Designing a nanobody against a bacterial rubredoxin-like domain

How does a binder grip a surface where acidic side chains lie among aromatic and aliphatic ones? The acids need water or polar partners, while the hydrocarbon patches favor being covered. This site on a bacterial rubredoxin-like domain-containing protein poses that problem for a 124-residue nanobody.

Target: MDNKFRCKVCGYNYGDYVWGEDGKTPSFEICPCCGTTFGHEDVTIEGIQKKRRDWISGGGKWFVEKERPSNWTMEKQLNEAGIEI

Starting nanobody: QVQLVESGGSLVQPGGSLRLSCAASGRTAGHATIGWFRQAPGKEREFVAAIGLSAGRTNYADSAKGRFTLSRDNTKNTVYLQMNSLKPDDTAVYYCAARFGPPGRRSADEYHYWGQGTQVTVSS

The predicted pose of the binder on its target:
């Protein structure tokens, strides 16, 4: 599945390109779920993995709690995004 | 949490101009997308325009294109709506609203934080 609309860290479906249509142009917008800036924490695989570990160990808390869907779980989001748990 | 305050609404003659302001405050305010909506008496809220504060991407409704221009001052987390060539049909209460996500969403139910509104009246 092509996840060009999904945050590389937490798998949140942002609803538009996070790194451009070409996958190479960071938007510098903010994931409301994990707080990643597209173009900062998610530039390298190592950065993605570190931010993800920190986010999971903190309980998968939302950067903007009011944006969290009512039936949301971290496990469901990671699974839908194809991110190994 | 985001708190929003509109200002700048006034009575103007047709053909006139107004600049509305929306000041956003709160810890996450600088990351919000700010949308302008308007509501004329007896009508539903109508999307006017939106701008993302972090990256500056914009989205204009067809009724706003060519006459209304968004700008931002990120040092104040403030969005401005410059309205030119005003017509009586532009008479409405103008609301600013906030969401976290791209500015392409135009439905009022996608916006979770709302200001109190500012009255714009265009009268001959």
């Amino acid at each position: 599945m092509d996840n060009k609309f999904r945050c590389k860290v937490c798998g949140y479906n942002y609803g538009d390109y996070v790194w451009g249509e070409d996958g190479k142009t960071p938007s510098f917008e903010i994931c409301p779920c994990c707080g990643t800036t597209f173009g900062h924490e998610d530039v390298t695989i190592e950065g993605i993995q570190k931010k993800r570990r920190d986010w999971i160990s903190g309980g998968g808390k939302w950067f903007v709690e009011k944006e969290r869907p009512s039936n949301w779980t971290m496990e469901k989001q990671l699974n839908e995004a194809g991110i190994e748990i | 949490q985001v708190q929003l305050v509109e200002s700048g609404g006034s009575l103007v003659q047709p053909g006139g101009s107004l600049r509305l302001s929306c000041a956003a405050s709160g810890r996450t305010a600088g990351h919000a997308t700010i949308g302008w909506f308007r509501q004329a008496p007896g009508k539903e809220r109508e999307f006017v325009a939106a701008i993302g504060l972090s990256a500056g991407r914009t989205n204009y409704a067809d009724s706003a294109k060519g006459r209304f221009t968004l700008s931002r001052d990120n040092t104040k987390n403030t969005v401005y709506l410059q309205m030119n060539s005003l017509k009586p049909d532009d008479t409405a209460v103008y609301y600013c609203a906030a969401r976290f996500g791209p500015p392409g969403r135009r439905s009022a139910d996608e916006y979770h934080y709302w200001g109190q509104g500012t009255q714009v009246t265009v009268s001959s």

All structures and binding effects here are computed, and none has been tested by experiment. Residues are numbered sequentially along each chain, without an antibody numbering scheme.

At the outset, the nanobody's CDR1 loop touches the target's Ile30 and Phe63, CDR2 reaches Asp16 and Glu29, and CDR3 spans Tyr14, Asp16, Val64, Lys66 and Glu67. Each round makes substitutions in the incumbent, the best nanobody so far, and is judged against it.

1. Problem: What does Gly104Ser, in CDR3, do to binding? Solution: Predicted binding is stronger. Glycine has no steady contact, whereas serine hydrogen-bonds to the target's Asp16. A small hydroxyl plausibly suits this loop carboxylate, supplying a donor with little bulk. The variant becomes the incumbent.

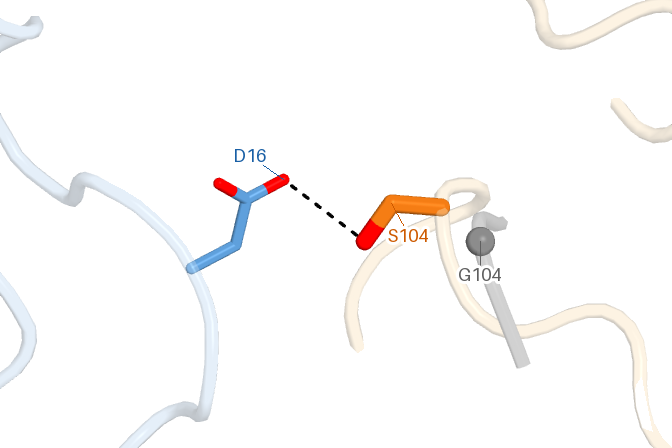
Gly104Ser beside target Asp16, with the old side chain in gray, the new in orange and target residues in blue. These views use one predicted model apiece and draw its polar contacts as dashes; only those that persist from model to model count as bonds in the text.

2. Problem: How does Ala55Pro/Phe100Trp, spanning CDR2 and CDR3, fare? Solution: It is predicted to bind more weakly. Position 55 loses its packing on target Phe28. Phe100 lies against target Val64 and Glu67, with a backbone hydrogen bond to the latter; tryptophan leaves Glu67 and covers Ile30, Phe63 and Val64. The pose shifts, and new contacts from binder Thr28 and Leu53 apparently fail to compensate. The incumbent stays.

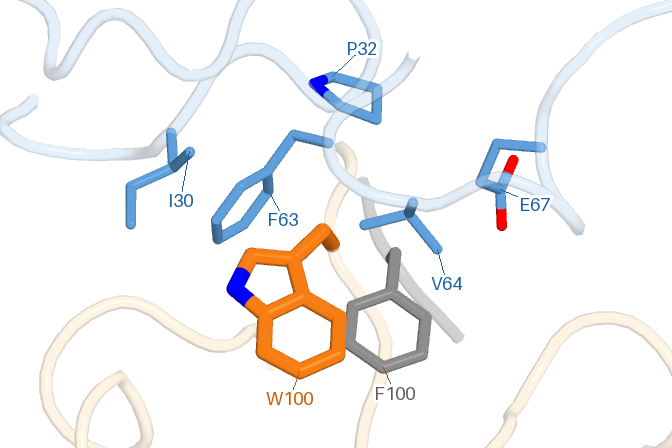
Phe100Trp with target Ile30, Pro32, Phe63, Val64 and Glu67.

3. Problem: What follows from Thr28Asn/Glu110Ile, in CDR1 and CDR3? Solution: The pair is predicted to bind more tightly and is kept. Neither old residue has a steady contact in the incumbent. Asn28 packs against target Ile30, and Ile110 grazes target Glu67, where removing a like charge may help. Binder Ser54 and Ala55 also gain contacts with target Ser27 and Phe28, although binder Phe100 loses its backbone hydrogen bond. Neither substitution can be credited alone.

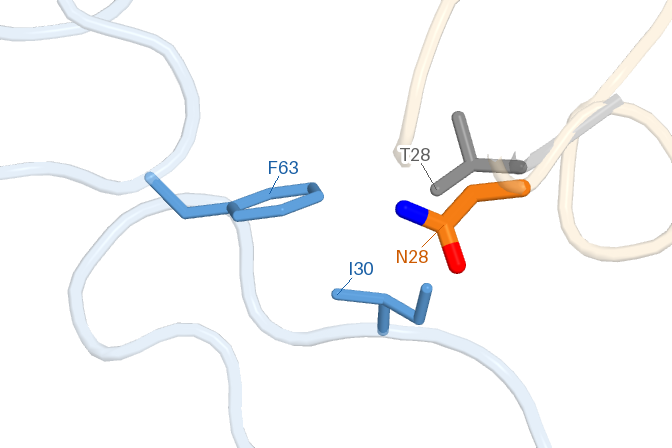
Thr28Asn near target Ile30 and Phe63, with the old binder laid onto the new pose.

4. Problem: What happens with Arg57Tyr/Pro102Glu, in CDR2 and CDR3? Solution: Predicted binding is far weaker, and no reliable pose emerges. In the incumbent, Arg57 forms salt bridges with target Asp16 and Glu29 and hydrogen-bonds to the Tyr17 backbone, while Pro102 rests on Tyr14 and Asp16. Removing a cation and adding an anion near these acids is a likely cause, though the new contacts are unknown. Both are discarded.

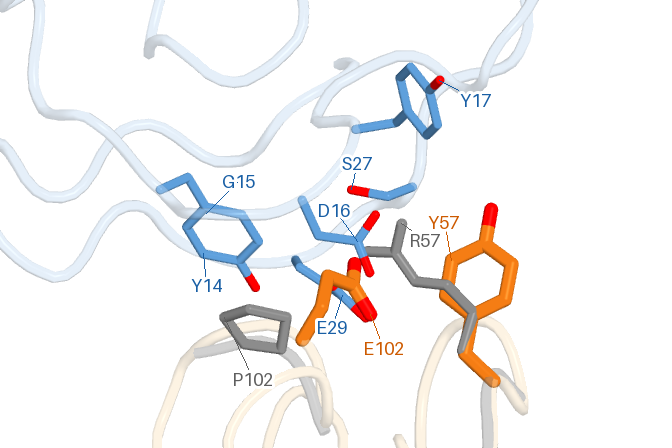
Arg57Tyr/Pro102Glu laid onto the earlier design's pose, near target Tyr14, Asp16, Tyr17 and Glu29.

5. Problem: How does Ala32Val/Ser54Ala, in CDR1 and CDR2, compare? Solution: Tighter binding is predicted, giving a new incumbent. Position 32 has no steady target contact before or after. Ala54 still packs on target Phe28 but gives up serine's hydrogen bonds to the Ser27 and Phe28 backbone. A methyl group suits an aromatic neighbor, yet the contacts alone do not explain the gain.

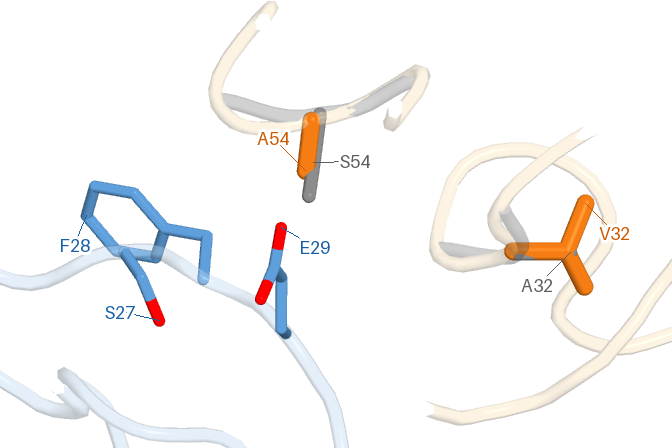
Ala32Val/Ser54Ala with target Ser27, Phe28 and Glu29.

6. Problem: What is the effect of Gly52Ser/Pro102Arg, in CDR2 and CDR3? Solution: The variant is predicted to bind more weakly. Ser52 hydrogen-bonds to target Glu29, which glycine only brushes. Arg102 keeps proline's packing on target Tyr14 and Asp16, adds Gly15 and makes a backbone hydrogen bond to Tyr14, but forms no salt bridge. The added contacts leave the decline unexplained; losing proline's rigidity may contribute. The incumbent stands.

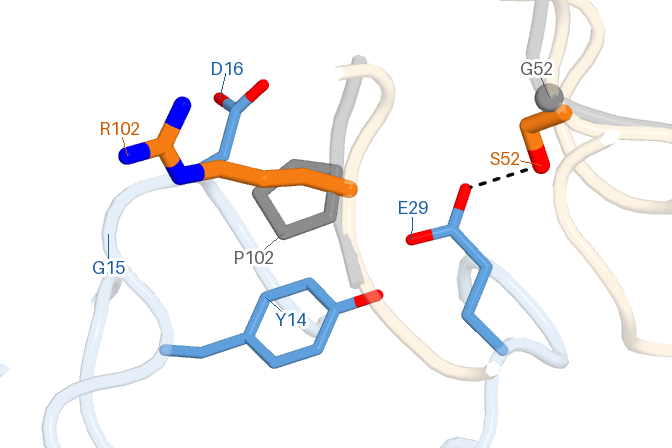
Gly52Ser/Pro102Arg with target Tyr14, Gly15, Asp16 and Glu29.

7. Problem: Where does Arg99Gly/Gly101Gln, within CDR3, lead? Solution: Predicted binding is stronger, and both are carried forward. Position 99 gives up a salt bridge with target Glu67, while Gln101 lightly touches Glu29 as well as Tyr14, which glycine already skims. Binder Ile110 now packs on Glu67 and Ser104 regains its hydrogen bond to Asp16, though Arg57 loses some packing there. Relocating the flexible glycine may let the loop settle better.

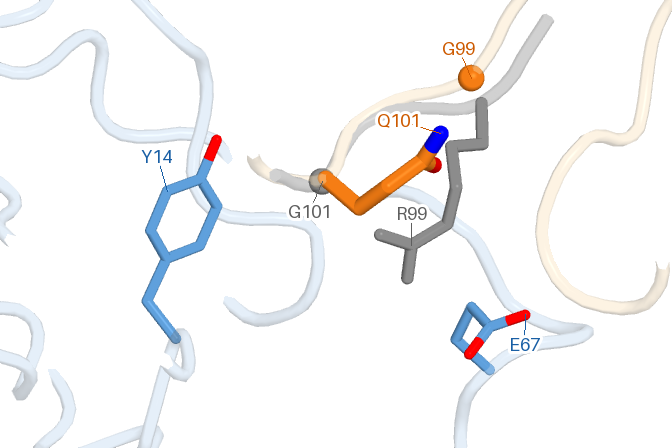
Arg99Gly/Gly101Gln with target Tyr14 and Glu67.

8. Problem: What does Ile110Lys, in CDR3, change? Solution: Predicted binding is about the same. A salt bridge with target Glu67 replaces isoleucine's packing on that helix residue. Ion pairs must compete with water, which may explain the even trade. Ile110 is retained.

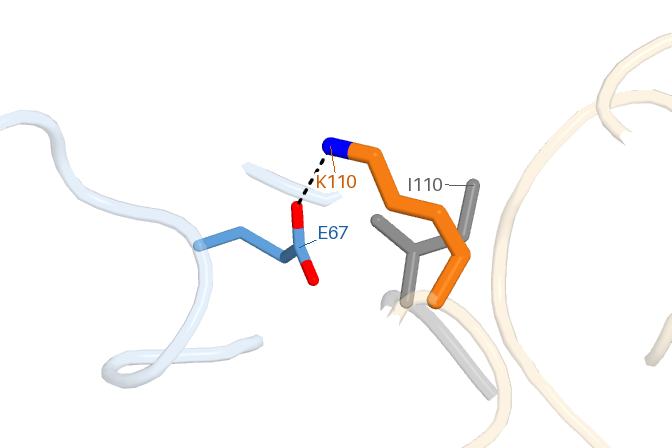
Ile110Lys beside target Glu67.

9. Problem: How does the nanobody respond to Pro103Ala, in CDR3? Solution: There is little predicted change. Proline's faint contact with target Glu29 disappears, as does binder Ser104's hydrogen bond to Asp16. Neither seems essential in this setting, but the incumbent remains.

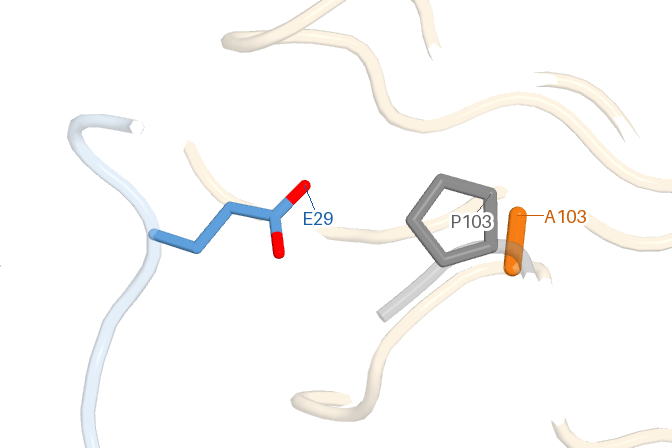
Pro103Ala near target Glu29.

10. Problem: What comes of Arg57Met, in CDR2? Solution: The variant is predicted to bind far more weakly. Methionine makes no steady contact, forfeiting the salt bridges with target Asp16 and Glu29 and the hydrogen bond to the Tyr17 backbone. Since it is also long and flexible, this lone substitution points to arginine's charged, hydrogen-donating tip as what matters. Arg57 stays.

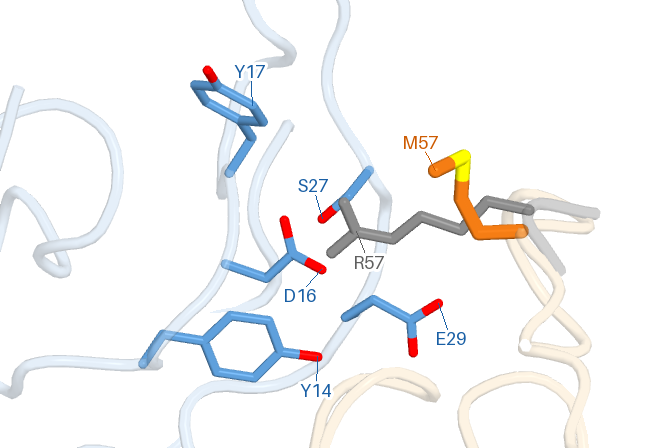
Arg57Met with target Tyr14, Asp16, Tyr17, Ser27 and Glu29.

11. Problem: How does Ala54Gly/Ala55Pro, within CDR2, perform? Solution: Weaker binding is predicted. Gly54 loses alanine's packing on target Phe28 and merely grazes Ser27, while Pro55 lies against Ser27 as alanine does. The missing methyl may be responsible, or proline may strain the turn, as it might in round 2. Both alanines remain.

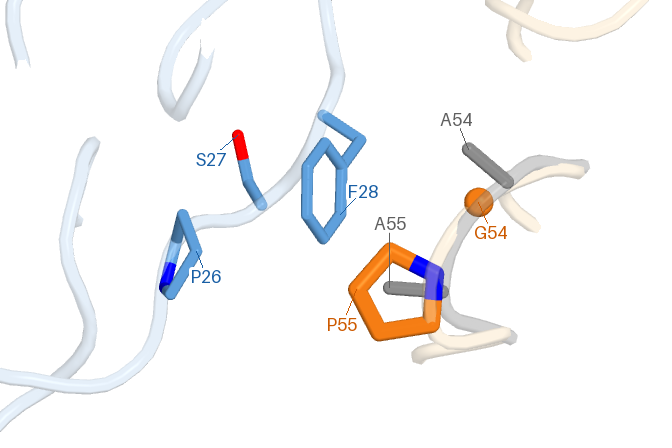
Ala54Gly/Ala55Pro with target Pro26, Ser27 and Phe28.

12. Problem: What does Arg57Ser/Pro103Leu, in CDR2 and CDR3, bring? Solution: Predicted binding is much weaker, and the pair is dropped. Short, neutral serine keeps none of arginine's bonds to target Asp16, Glu29 and Tyr17, and Leu103 loses proline's light touch on Glu29. Binder Ala55 and Ile110 also lose their packing. Round 10 suggests that removing arginine could suffice, although leucine may add to the damage.

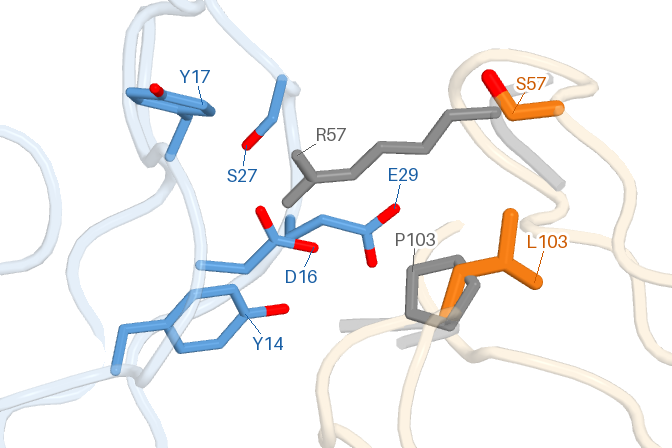
Arg57Ser/Pro103Leu with target Tyr14, Asp16, Tyr17, Ser27 and Glu29.

13. Problem: What results from Gly52Tyr/Ile110Trp, in CDR2 and CDR3? Solution: This variant is predicted to bind much more weakly. Tyr52 goes beyond glycine's slight contact, packing on target Glu29 and hydrogen-bonding to the Ile30 backbone, but Trp110 loses Glu67. The pose shifts: binder Ala55 and Phe100 gain packing, while Asn28, His31 and Ala54 lose contacts with target Phe28 or Ile30. One or both rings may be too bulky. The incumbent holds.

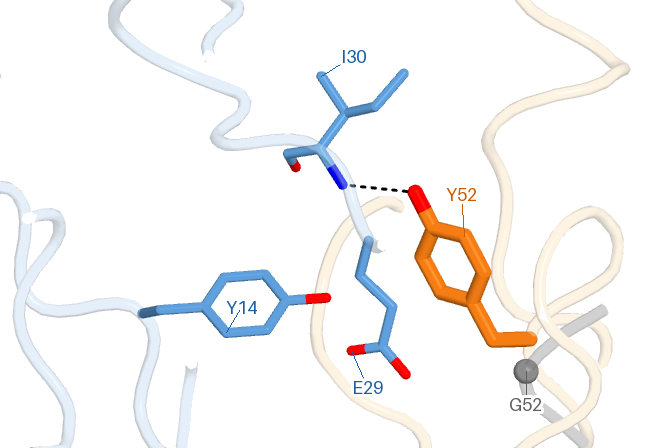
Gly52Tyr with target Tyr14, Glu29 and Ile30.

14. Problem: What about Pro103Leu/Ile110Leu, within CDR3? Solution: Far weaker binding is predicted. Leu103 no longer touches target Glu29, and Leu110 only skims Glu67, where isoleucine packs. Binder Ala55 comes away from Ser27, Arg57 from the Tyr17 backbone and Ser104 from Asp16. Since alanine is tolerated at 103, leucine's bulk may disturb the loop, though its effect is not isolated. Neither substitution is kept.

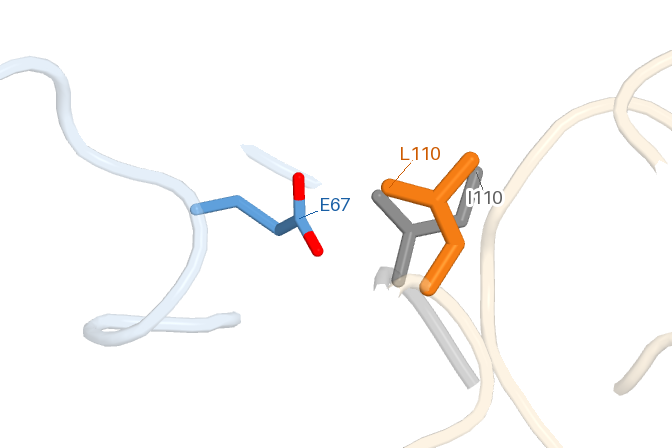
Ile110Leu beside target Glu67.

15. Problem: How does Gly52Ser/Pro102Val, in CDR2 and CDR3, turn out? Solution: Predicted binding is essentially unchanged, so the incumbent stays. Ser52 again hydrogen-bonds to target Glu29, and Val102 keeps Tyr14 but leaves Asp16. Binder Ser104 loses its hydrogen bond, while Ala55 and Arg57 gain packing and Arg105 forms a salt bridge with target Glu67. This hints that arginine's size or charge matters more in round 6 than proline's absence, although the incumbents differ.

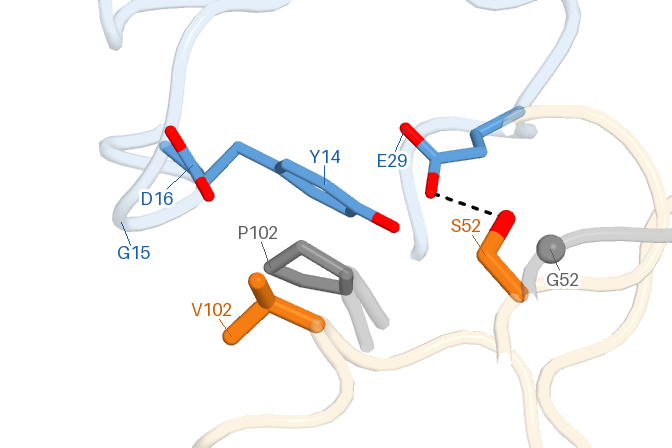
Gly52Ser/Pro102Val with target Tyr14, Gly15, Asp16 and Glu29.

16. Problem: What does Ser104Pro/Ile110Gly, within CDR3, do? Solution: It is predicted to bind far more weakly and is set aside. Proline cannot donate serine's hydrogen bond to target Asp16, and glycine scarcely reaches Glu67. Binder Pro102 leaves Asp16, and Ala55 leaves Ser27, joining Ala54 against Glu29. Because rounds 9 and 15 tolerate losing that hydrogen bond, an altered loop shape or lost packing is a likelier cause.

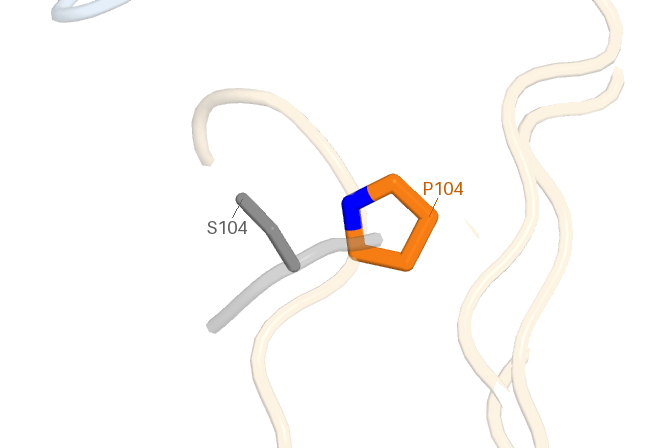
Ser104Pro, with the old binder laid onto the new pose and no target residue close enough to be drawn.

The best design overall is the incumbent from round 7, carrying Thr28Asn/Ala32Val/Ser54Ala/Arg99Gly/Gly101Gln/Gly104Ser/Glu110Ile. It is predicted to bind far more tightly than the starting nanobody, with a confidently modeled interface.

Final nanobody: QVQLVESGGSLVQPGGSLRLSCAASGRNAGHVTIGWFRQAPGKEREFVAAIGLAAGRTNYADSAKGRFTLSRDNTKNTVYLQMNSLKPDDTAVYYCAAGFQPPSRRSADIYHYWGQGTQVTVSS

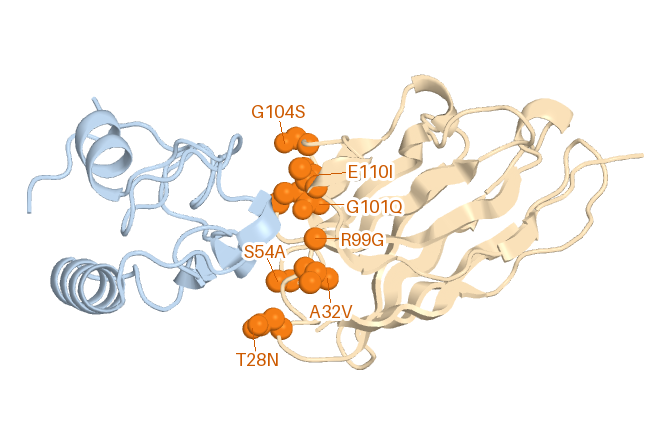
The whole final complex, with the target pale blue, the binder pale orange and side chains that differ from the start as orange spheres.

What does this target want from a binder? Above all, the predictions favor arginine at binder position 57, bridging target Asp16 and Glu29 and bonding to the Tyr17 backbone. Nearby, they favor a small hydrogen-bond donor at 104 for Asp16, a compact nonpolar residue at 102 against Tyr14, and alanines at 54 and 55 against Phe28 and Ser27.

In the final model, binder Phe100 covers the hydrophobic patch of target Ile30, Phe63 and Val64, with binder Asn28 and His31 also on Ile30. Binder His112 packs on target Lys66 and hydrogen-bonds to Glu67, a residue served about equally by isoleucine or lysine at binder position 110. Neither histidine is varied, so their importance rests on contacts alone.

The predictions argue most clearly against a neutral residue at 57. With less certainty, because these substitutions come in pairs, they disfavor large rings at 52 and 110, tryptophan at 100, proline at 55 or 104, charge at 102, leucine at 103, and glycine at 54 or 110. An extra hydrogen bond or salt bridge does not by itself ensure stronger predicted binding.